The starting design is a nanobody directed at a tetratricopeptide repeat protein, and it has no reliably predicted way of sitting on that target. Every structure and outcome described here comes from computation, not from measurement.

Target sequence: MIEKLMKVLEDGRDSPLLRFSIARTLAAAGQFEDAAHHLQEAIRQDPDYSAVWAELGECRARLGDDDGAIAAWVEGMSVALRRGDIQAKRQMEVRLRRLRSRALKGVR

Starting design: QLQLVESGGGLVQAGGSMRLSCAASGTIIFYVMGWHRQAPGKQRELVAKIYGERIDYDDSVKGRFTISRDNTKNTVYLQMNSLKVEDTAVYYCAAKLGIPVKYRYWGQGTQVTVSS

The predicted pose of the binder on its target:
């Protein structure tokens, strides 16, 4: 699966969906920094892709970049609202609240 | 971060063969893996790359060099046959995330010296 995606990408057939698919596979393997790089490129190509914003925030949170995660989810919720994607907006709201709760407790 | 360690270099007679190995600290199928080389006084150049089921070679090594990988060992190989003096270089293993990104991870290099 991932091998086919990497071939498609290196052959120049790039797309936001391809980048998202590669990034999710990398994140599942714990490679959050490299996943975030693909997600950032997917956003550059399509800044209205709500799922990409959500996954970028998750990768940043897993890397300990809480400010970056918050920024990604705030932007992602704005995108989801504009597109009428209520489920994506709610998902990111929950993730944002959980991160803020953890950060308050961890800062002690 | 992906760490890459090359091995297998050394001295070899022209016409001989040598196999280089690149051990990676992580799962290599997520990357375009490549071998590069830098001869004294020259710029580093791509020799071969492997990504998905695709392999690309520089014209100067086609038919003589074979890149391969073992995904279970996270290792990339370069089999070099019919070696020429002009193949003398430091050989580097490298990995990138794909176009348009440059190679992000590099090994320390291994010296290959081909004597006539």
């Amino acid at each position: 699966m991932i091998e086919k995606l990497m071939k498609v990408l290196e052959d120049g057939r790039d797309s936001p969906l391809l980048r998202f698919s590669i990034a999710r596979t990398l994140a599942a393997a714990g490679q959050f920094e490299d996943a975030a790089h693909h997600l950032q490129e997917a956003i550059r190509q399509d800044p209205d892709y709500s799922a990409v914003w959500a996954e970028l925030g998750e990768c940043r949170a897993r890397l300990g970049d809480d400010d970056g995660a918050i920024a990604a989810w705030v932007e992602g919720m704005s995108v989801a609202l504009r597109r009428g994607d209520i489920q994506a907006k709610r998902q990111m709201e929950v993730r944002l609240r959980r991160l803020r709760s953890r950060a308050l407790k961890g800062v002690r | 971060q992906l760490q890459l360690v090359e091995s297998g270099g050394g001295l070899v007679q022209a016409g001989g063969s040598m196999r280089l190995s690149c051990a990676a600290s992580g799962t290599i199928i997520f990357y375009v893996m490549g071998w590069h080389r830098q001869a004294p006084g020259k710029q580093r150049e791509l020799v071969a790359k492997i990504y998905g089921e695709r392999i690309d070679y520089d014209d100067s090594v086609k038919g003589r060099f074979t890149i391969s990988r073992d995904n279970t060992k996270n290792t990339v190989y370069l089999q070099m046959n019919s070696l020429k003096v002009e193949d003398t270089a430091v050989y580097y293993c490298a990995a990138k995330l794909g176009i348009p990104v440059k190679y992000r991870y590099w090994g320390q290099g291994t010296q290959v010296t081909v004597s006539s």

Residues are numbered sequentially along each chain, not by an antibody convention. CDR1, CDR2 and CDR3 are the nanobody's three binding loops. Each variant is compared with the working design, meaning the best so far, which at first is the starting design.

## Variant 1: F30A

Q: Binder F30, in CDR1, has no assignable target contacts. What happens when F30A trims its ring to a methyl group?

A: The variant scores below the working design and is set aside. Its placement is also uncertain, so no contact explains the drop.

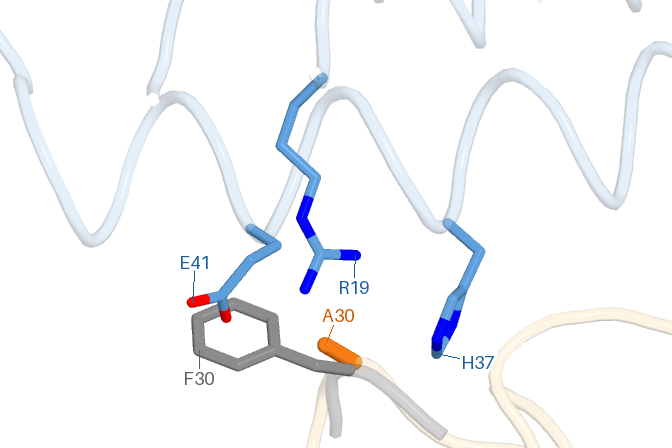
F30A in superimposed models with target R19, H37 and E41; close-ups show the old side chain in gray, the new one in orange and target residues in blue. These views use one predicted model apiece and draw its polar contacts as dashes; the description keeps to bonds found in a majority of the models.

## Variant 2: F30Y, G52N, L97H

Q: F30Y adds a hydroxyl in CDR1, G52N gives a CDR2 glycine an amide side chain, and L97H puts a polar ring in CDR3. None of the old residues has a known partner. How does this more polar binder fare?

A: The combination is computed to be unfavorable and is dropped. It has no dependable pose, and the three effects cannot be separated.

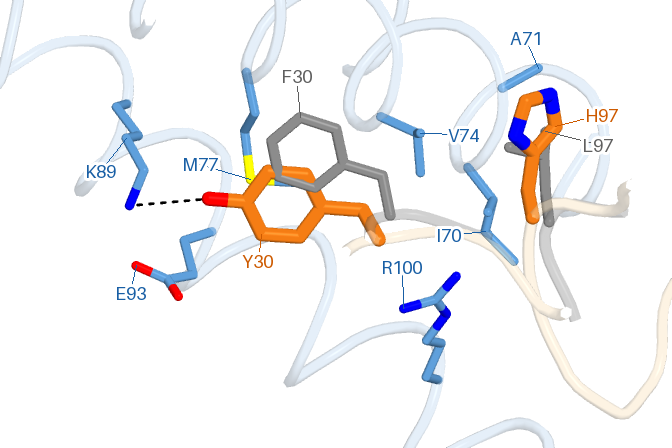
F30Y and L97H in superimposed models, with target I70, A71, V74, M77, K89, E93 and R100.

## Variant 3: V32Y

Q: Binder V32 is a small, branched CDR1 residue whose contacts are undetermined. What does the long aromatic side chain of V32Y do?

A: It scores below the working design, so valine stays. Tyrosine may need more room than is available, though the model is too uncertain to show a clash.

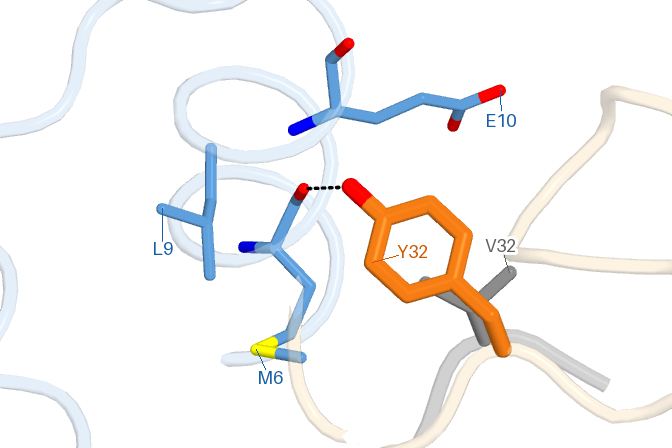
V32Y with target M6, L9 and E10.

## Variant 4: E53G, K96D, R104Q

Q: Three charged binder residues, all without established partners, change together. E53G removes a negative charge in CDR2, while in CDR3 K96D reverses a positive charge and R104Q neutralizes another. What follows?

A: The set is computed to be unfavorable and is not kept. A more negative binder may suit the target less well, but no trustworthy pose supports that inference or singles out one mutation.

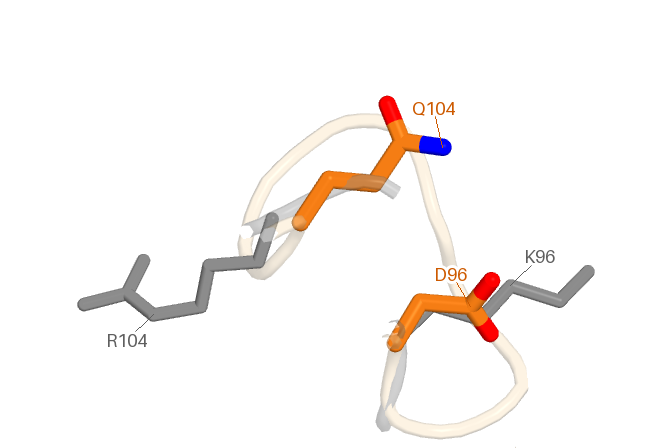
R104Q and K96D in superimposed models, with no target residue close enough to draw.

## Variant 5: Y51W

Q: What binder Y51 touches from CDR2 is unclear. How does Y51W, trading its phenol for a larger indole, compare?

A: Tryptophan scores below tyrosine, which is retained. The altered shape or missing hydroxyl could matter, but the complex remains unresolved.

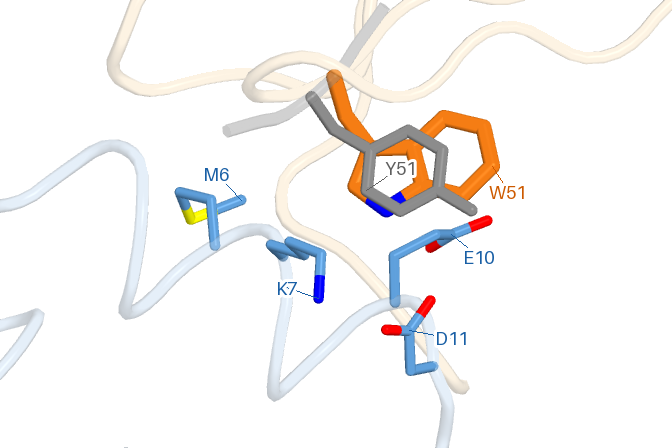
Y51W with target M6, K7, E10 and D11.

## Variant 6: Y31L

Q: Binder Y31, in CDR1, likewise has no defined partner. What if Y31L keeps a hydrophobic side chain but gives up the ring and hydroxyl?

A: This mutation is computed to be unfavorable, and Y31 stays. Losing a flat surface or a hydrogen-bonding group is a plausible cause, with no reliable contacts to confirm either.

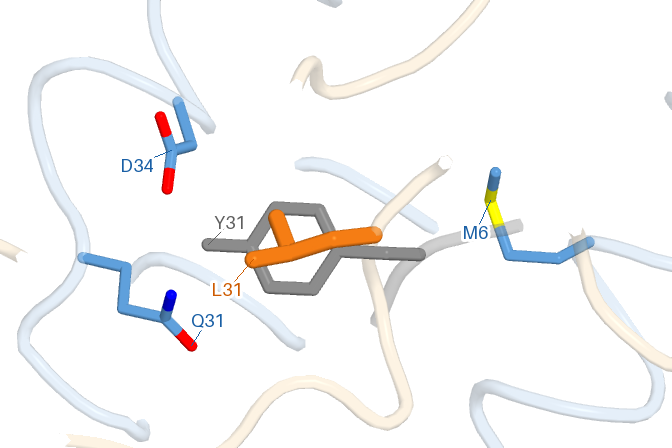
Y31L with target M6, Q31 and D34.

## Variant 7: R104E

Q: R104E turns a positive CDR3 residue, with no assigned contacts, into a negative one. Which way does the prediction move?

A: The variant scores below the working design and is discarded. A preference for positive charge here would fit, although neither model is placed firmly enough to show why.

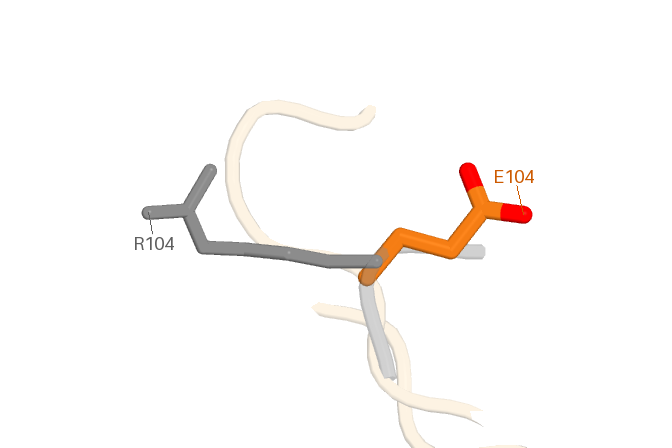
R104E in superimposed models, with no target residue near enough to appear.

## Variant 8: V101S

Q: Binder V101 lies in CDR3, its target neighbors unknown. What comes of making it smaller and polar with V101S?

A: The two designs score about level, and the working design keeps valine. There is still no convincing pose, and this background seems indifferent to the swap.

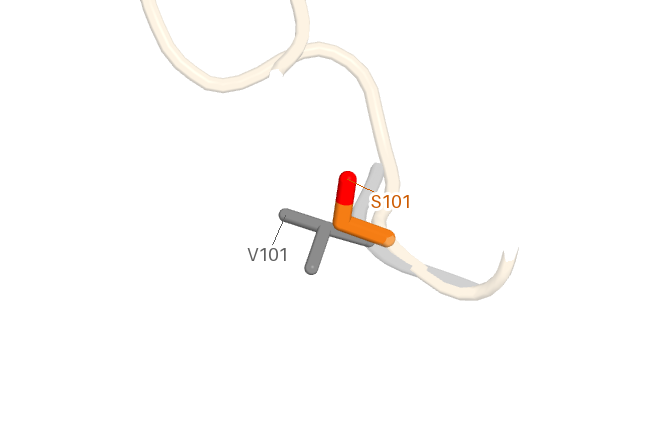
V101S, with no target residue within drawing distance.

## Variant 9: Y51T

Q: Y51T puts a short, branched alcohol in place of the CDR2 tyrosine, whose partners remain undefined. How does a hydroxyl without a ring fare?

A: It is computed to be unfavorable, so Y51 remains. Contacts again offer no explanation, but with both larger and smaller replacements scoring lower, tyrosine's particular shape and reach may matter.

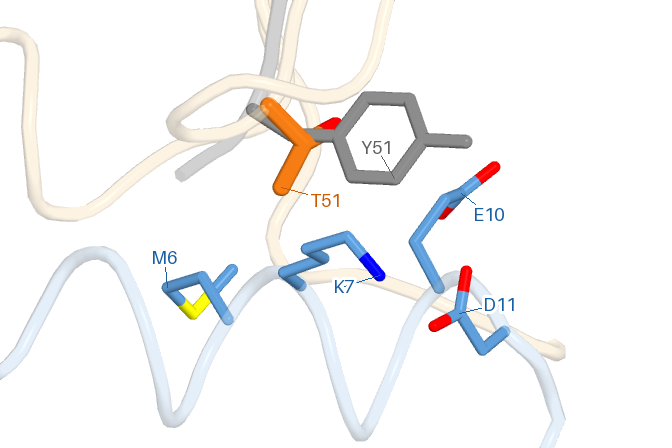
Y51T with target M6, K7, E10 and D11.

## Variant 10: R104Q

Q: Binder R104 in CDR3 still has no identifiable partner. What does R104Q do alone, keeping a polar side chain while removing the charge?

A: Glutamine scores below arginine and is not adopted. The pose stays uncertain, yet neutralizing and reversing this charge both carry a cost, suggesting that the charge is useful.

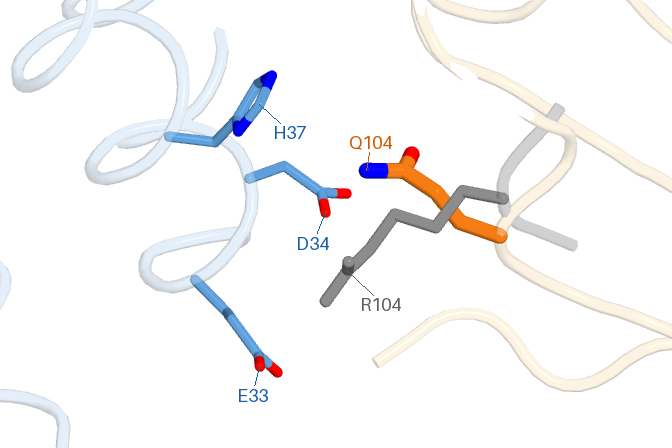
R104Q with target E33, D34 and H37.

## Variant 11: E53D, R54Q, I99N

Q: In CDR2, E53D shortens an acid and R54Q removes a positive charge. In CDR3, I99N replaces a hydrocarbon with an amide. None of the old residues has dependable contacts. What is the result?

A: This variant scores above the working design and replaces it, carrying all three mutations forward. The binder now has a credible pose. Its D53 grazes target K7, and its Q54 rests against that same lysine.

Binder N99 lies against target E10, uses its own backbone to hydrogen-bond with target E10 and R19, and makes a hydrogen bond to the backbone of E10. An amide can bond in a way that isoleucine's side chain cannot, which may help anchor CDR3. Since the mutations arrive together, none can take the credit alone.

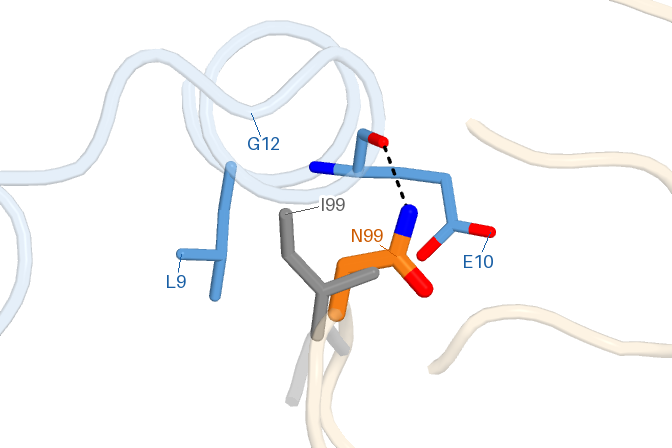
I99N with target L9, E10 and G12.

## Variant 12: F30A

Q: In the new working design, binder F30 in CDR1 presses against target I2, T25, L26, A29 and Q31. What does F30A do in this setting?

A: It scores far above the working design and is carried forward. Binder A30 touches only target L26, but its neighbors gain contacts: binder T27 meets target A29, and binder Y31 meets target L26. Meanwhile, binder N99 loses its backbone hydrogen bond to target R19, and binder R104 loses its hydrogen bond and packing with target H37.

In this pose the ring probably holds CDR1 away from the helix, and alanine lets the loop settle. The same mutation is unfavorable in the starting design, so its value depends on the surrounding sequence. A residue that touches a great deal is not necessarily one that fits well.

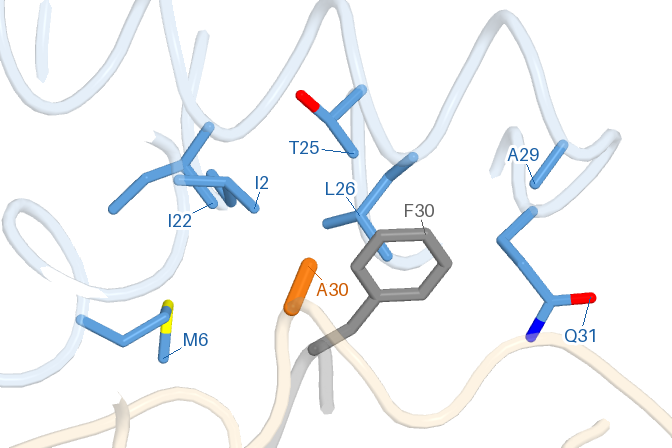
F30A with target I2, M6, I22, T25, L26, A29 and Q31.

## Variant 13: V32H

Q: Binder V32 in CDR1 sits against target E10. What happens when V32H offers that glutamate a polar ring capable of hydrogen bonding?

A: The mutation is computed to be strongly unfavorable, and valine is kept. The binder can no longer be placed with confidence. Histidine may be too bulky here, whatever bonds it could form in principle.

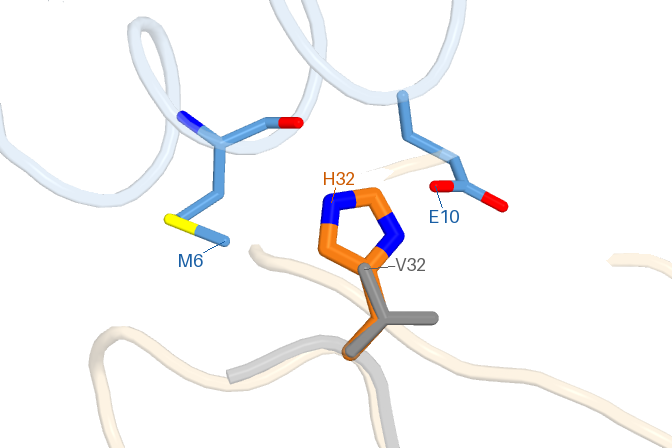
V32H in superimposed models, with target M6 and E10.

## Variant 14: V32Y

Q: With binder V32 still resting on target E10, how does V32Y fare in the present CDR1?

A: It scores far below the working design and is set aside, with no reliable pose. Tyrosine in both backgrounds and histidine in this one point to the same inference: the position suits a compact side chain better than a ring.

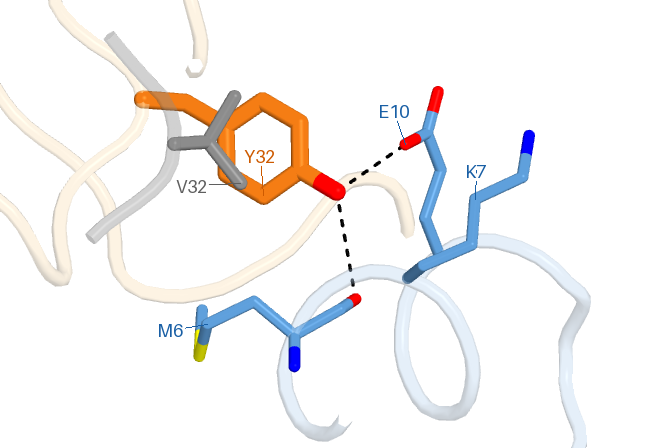
V32Y with target M6, K7 and E10.

## Variant 15: K49Y

Q: Binder K49, in CDR2, forms a salt bridge with target E10. What if K49Y exchanges its flexible, charged side chain for a neutral aromatic one?

A: The exchange is computed to be highly unfavorable, so lysine stays. No well-defined pose remains. Tyrosine cannot pair charges with the glutamate, which is the likely cost, though its bulk may also contribute.

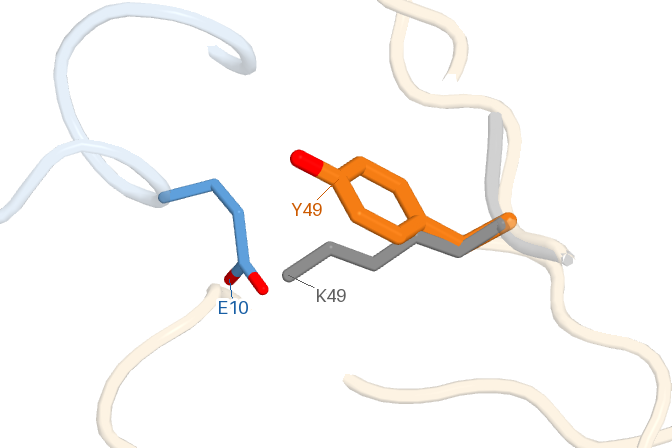
K49Y in superimposed models, with target E10.

## Variant 16: V101S

Q: Binder V101 in CDR3 now makes glancing contact with target H37. What does V101S do here?

A: Serine scores above valine and joins the working design. Binder S101 also just brushes target H37, while binder A30 gains packing against target I2.

The local contacts do not explain the gain. A polar residue may suit the interface edge, or allow a small shift in how the binder sits. Either benefit would have to depend on context, since the swap is neutral in the starting design.

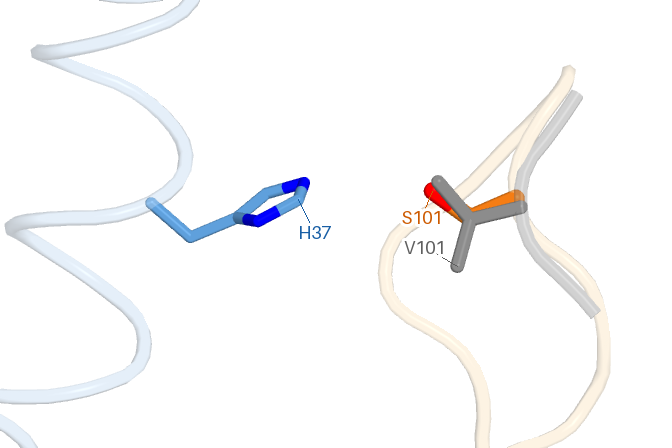
V101S with target H37.

## Variant 17: G26Q, K49H, G52R

Q: Binder G26 in CDR1 lightly touches target Q31. In CDR2, binder K49 pairs with target E10, and binder G52 skims target E3 and M6. How do G26Q, K49H and G52R fare together?

A: The variant scores far below the working design and is not kept. Its placement becomes uncertain. Histidine is shorter than lysine and mostly neutral, so the salt bridge is probably lost, as with K49Y. Replacing the glycines could also crowd the interface or strain the loops, and these effects cannot be separated.

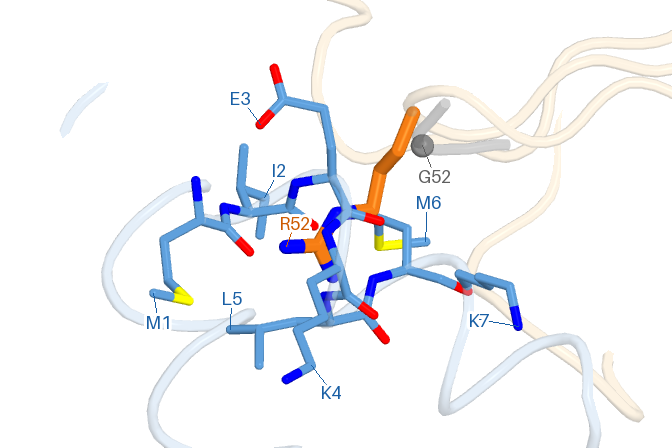
G52R in superimposed models, with target M1 through K7, including E3 and M6.

## What the target wants

The best design overall is variant 16, which carries F30A, E53D, R54Q, I99N and V101S. It scores far above the starting design and has a confidently predicted interface on a mostly helical surface.

Final design: QLQLVESGGGLVQAGGSMRLSCAASGTIIAYVMGWHRQAPGKQRELVAKIYGDQIDYDDSVKGRFTISRDNTKNTVYLQMNSLKVEDTAVYYCAAKLGNPSKYRYWGQGTQVTVSS

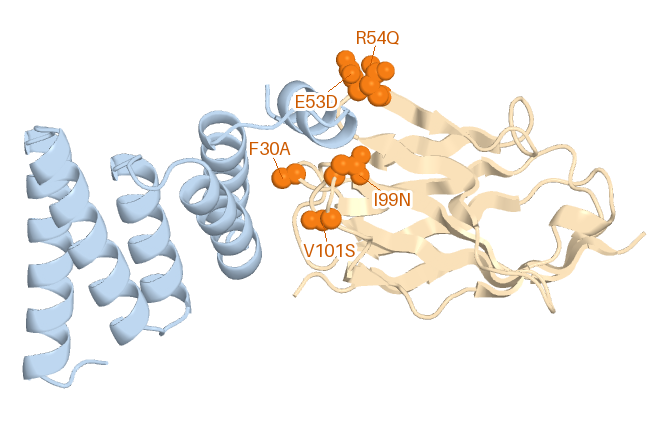
The whole final complex, with the target in pale blue, the binder in pale orange and side chains that differ from the start as orange spheres.

The predictions favor a binder organized around two target acids, E10 and D34. At target E10, binder K49 and K96 supply salt bridges, N99 supplies hydrogen bonds, and compact V32 supplies packing. Binder Y51 spans target E10 and K7, with binder Q54 also against K7.

At target D34, binder R104 provides the positive charge, while binder Y31 and Y105 each pack and hydrogen-bond, a double role that suits tyrosine. Nonpolar binder L97 lies against target D34 and H37, and binder Q1, in the framework, hydrogen-bonds to target E33. The roles of binder Q1, Q54, K96, L97, N99 and Y105 rest mainly on modelled contacts, since none is mutated alone.

The largely nonpolar patch of target I2, T25, L26 and A29 receives binder T27, I29, A30 and Y31. Once the pose is established, the predictions favor a small side chain at binder position 30 and a small polar one at 101. They disfavor rings at binder position 32, the tested replacements for tyrosine at 31 and 51, and loss of the positive charge at 49 or 104.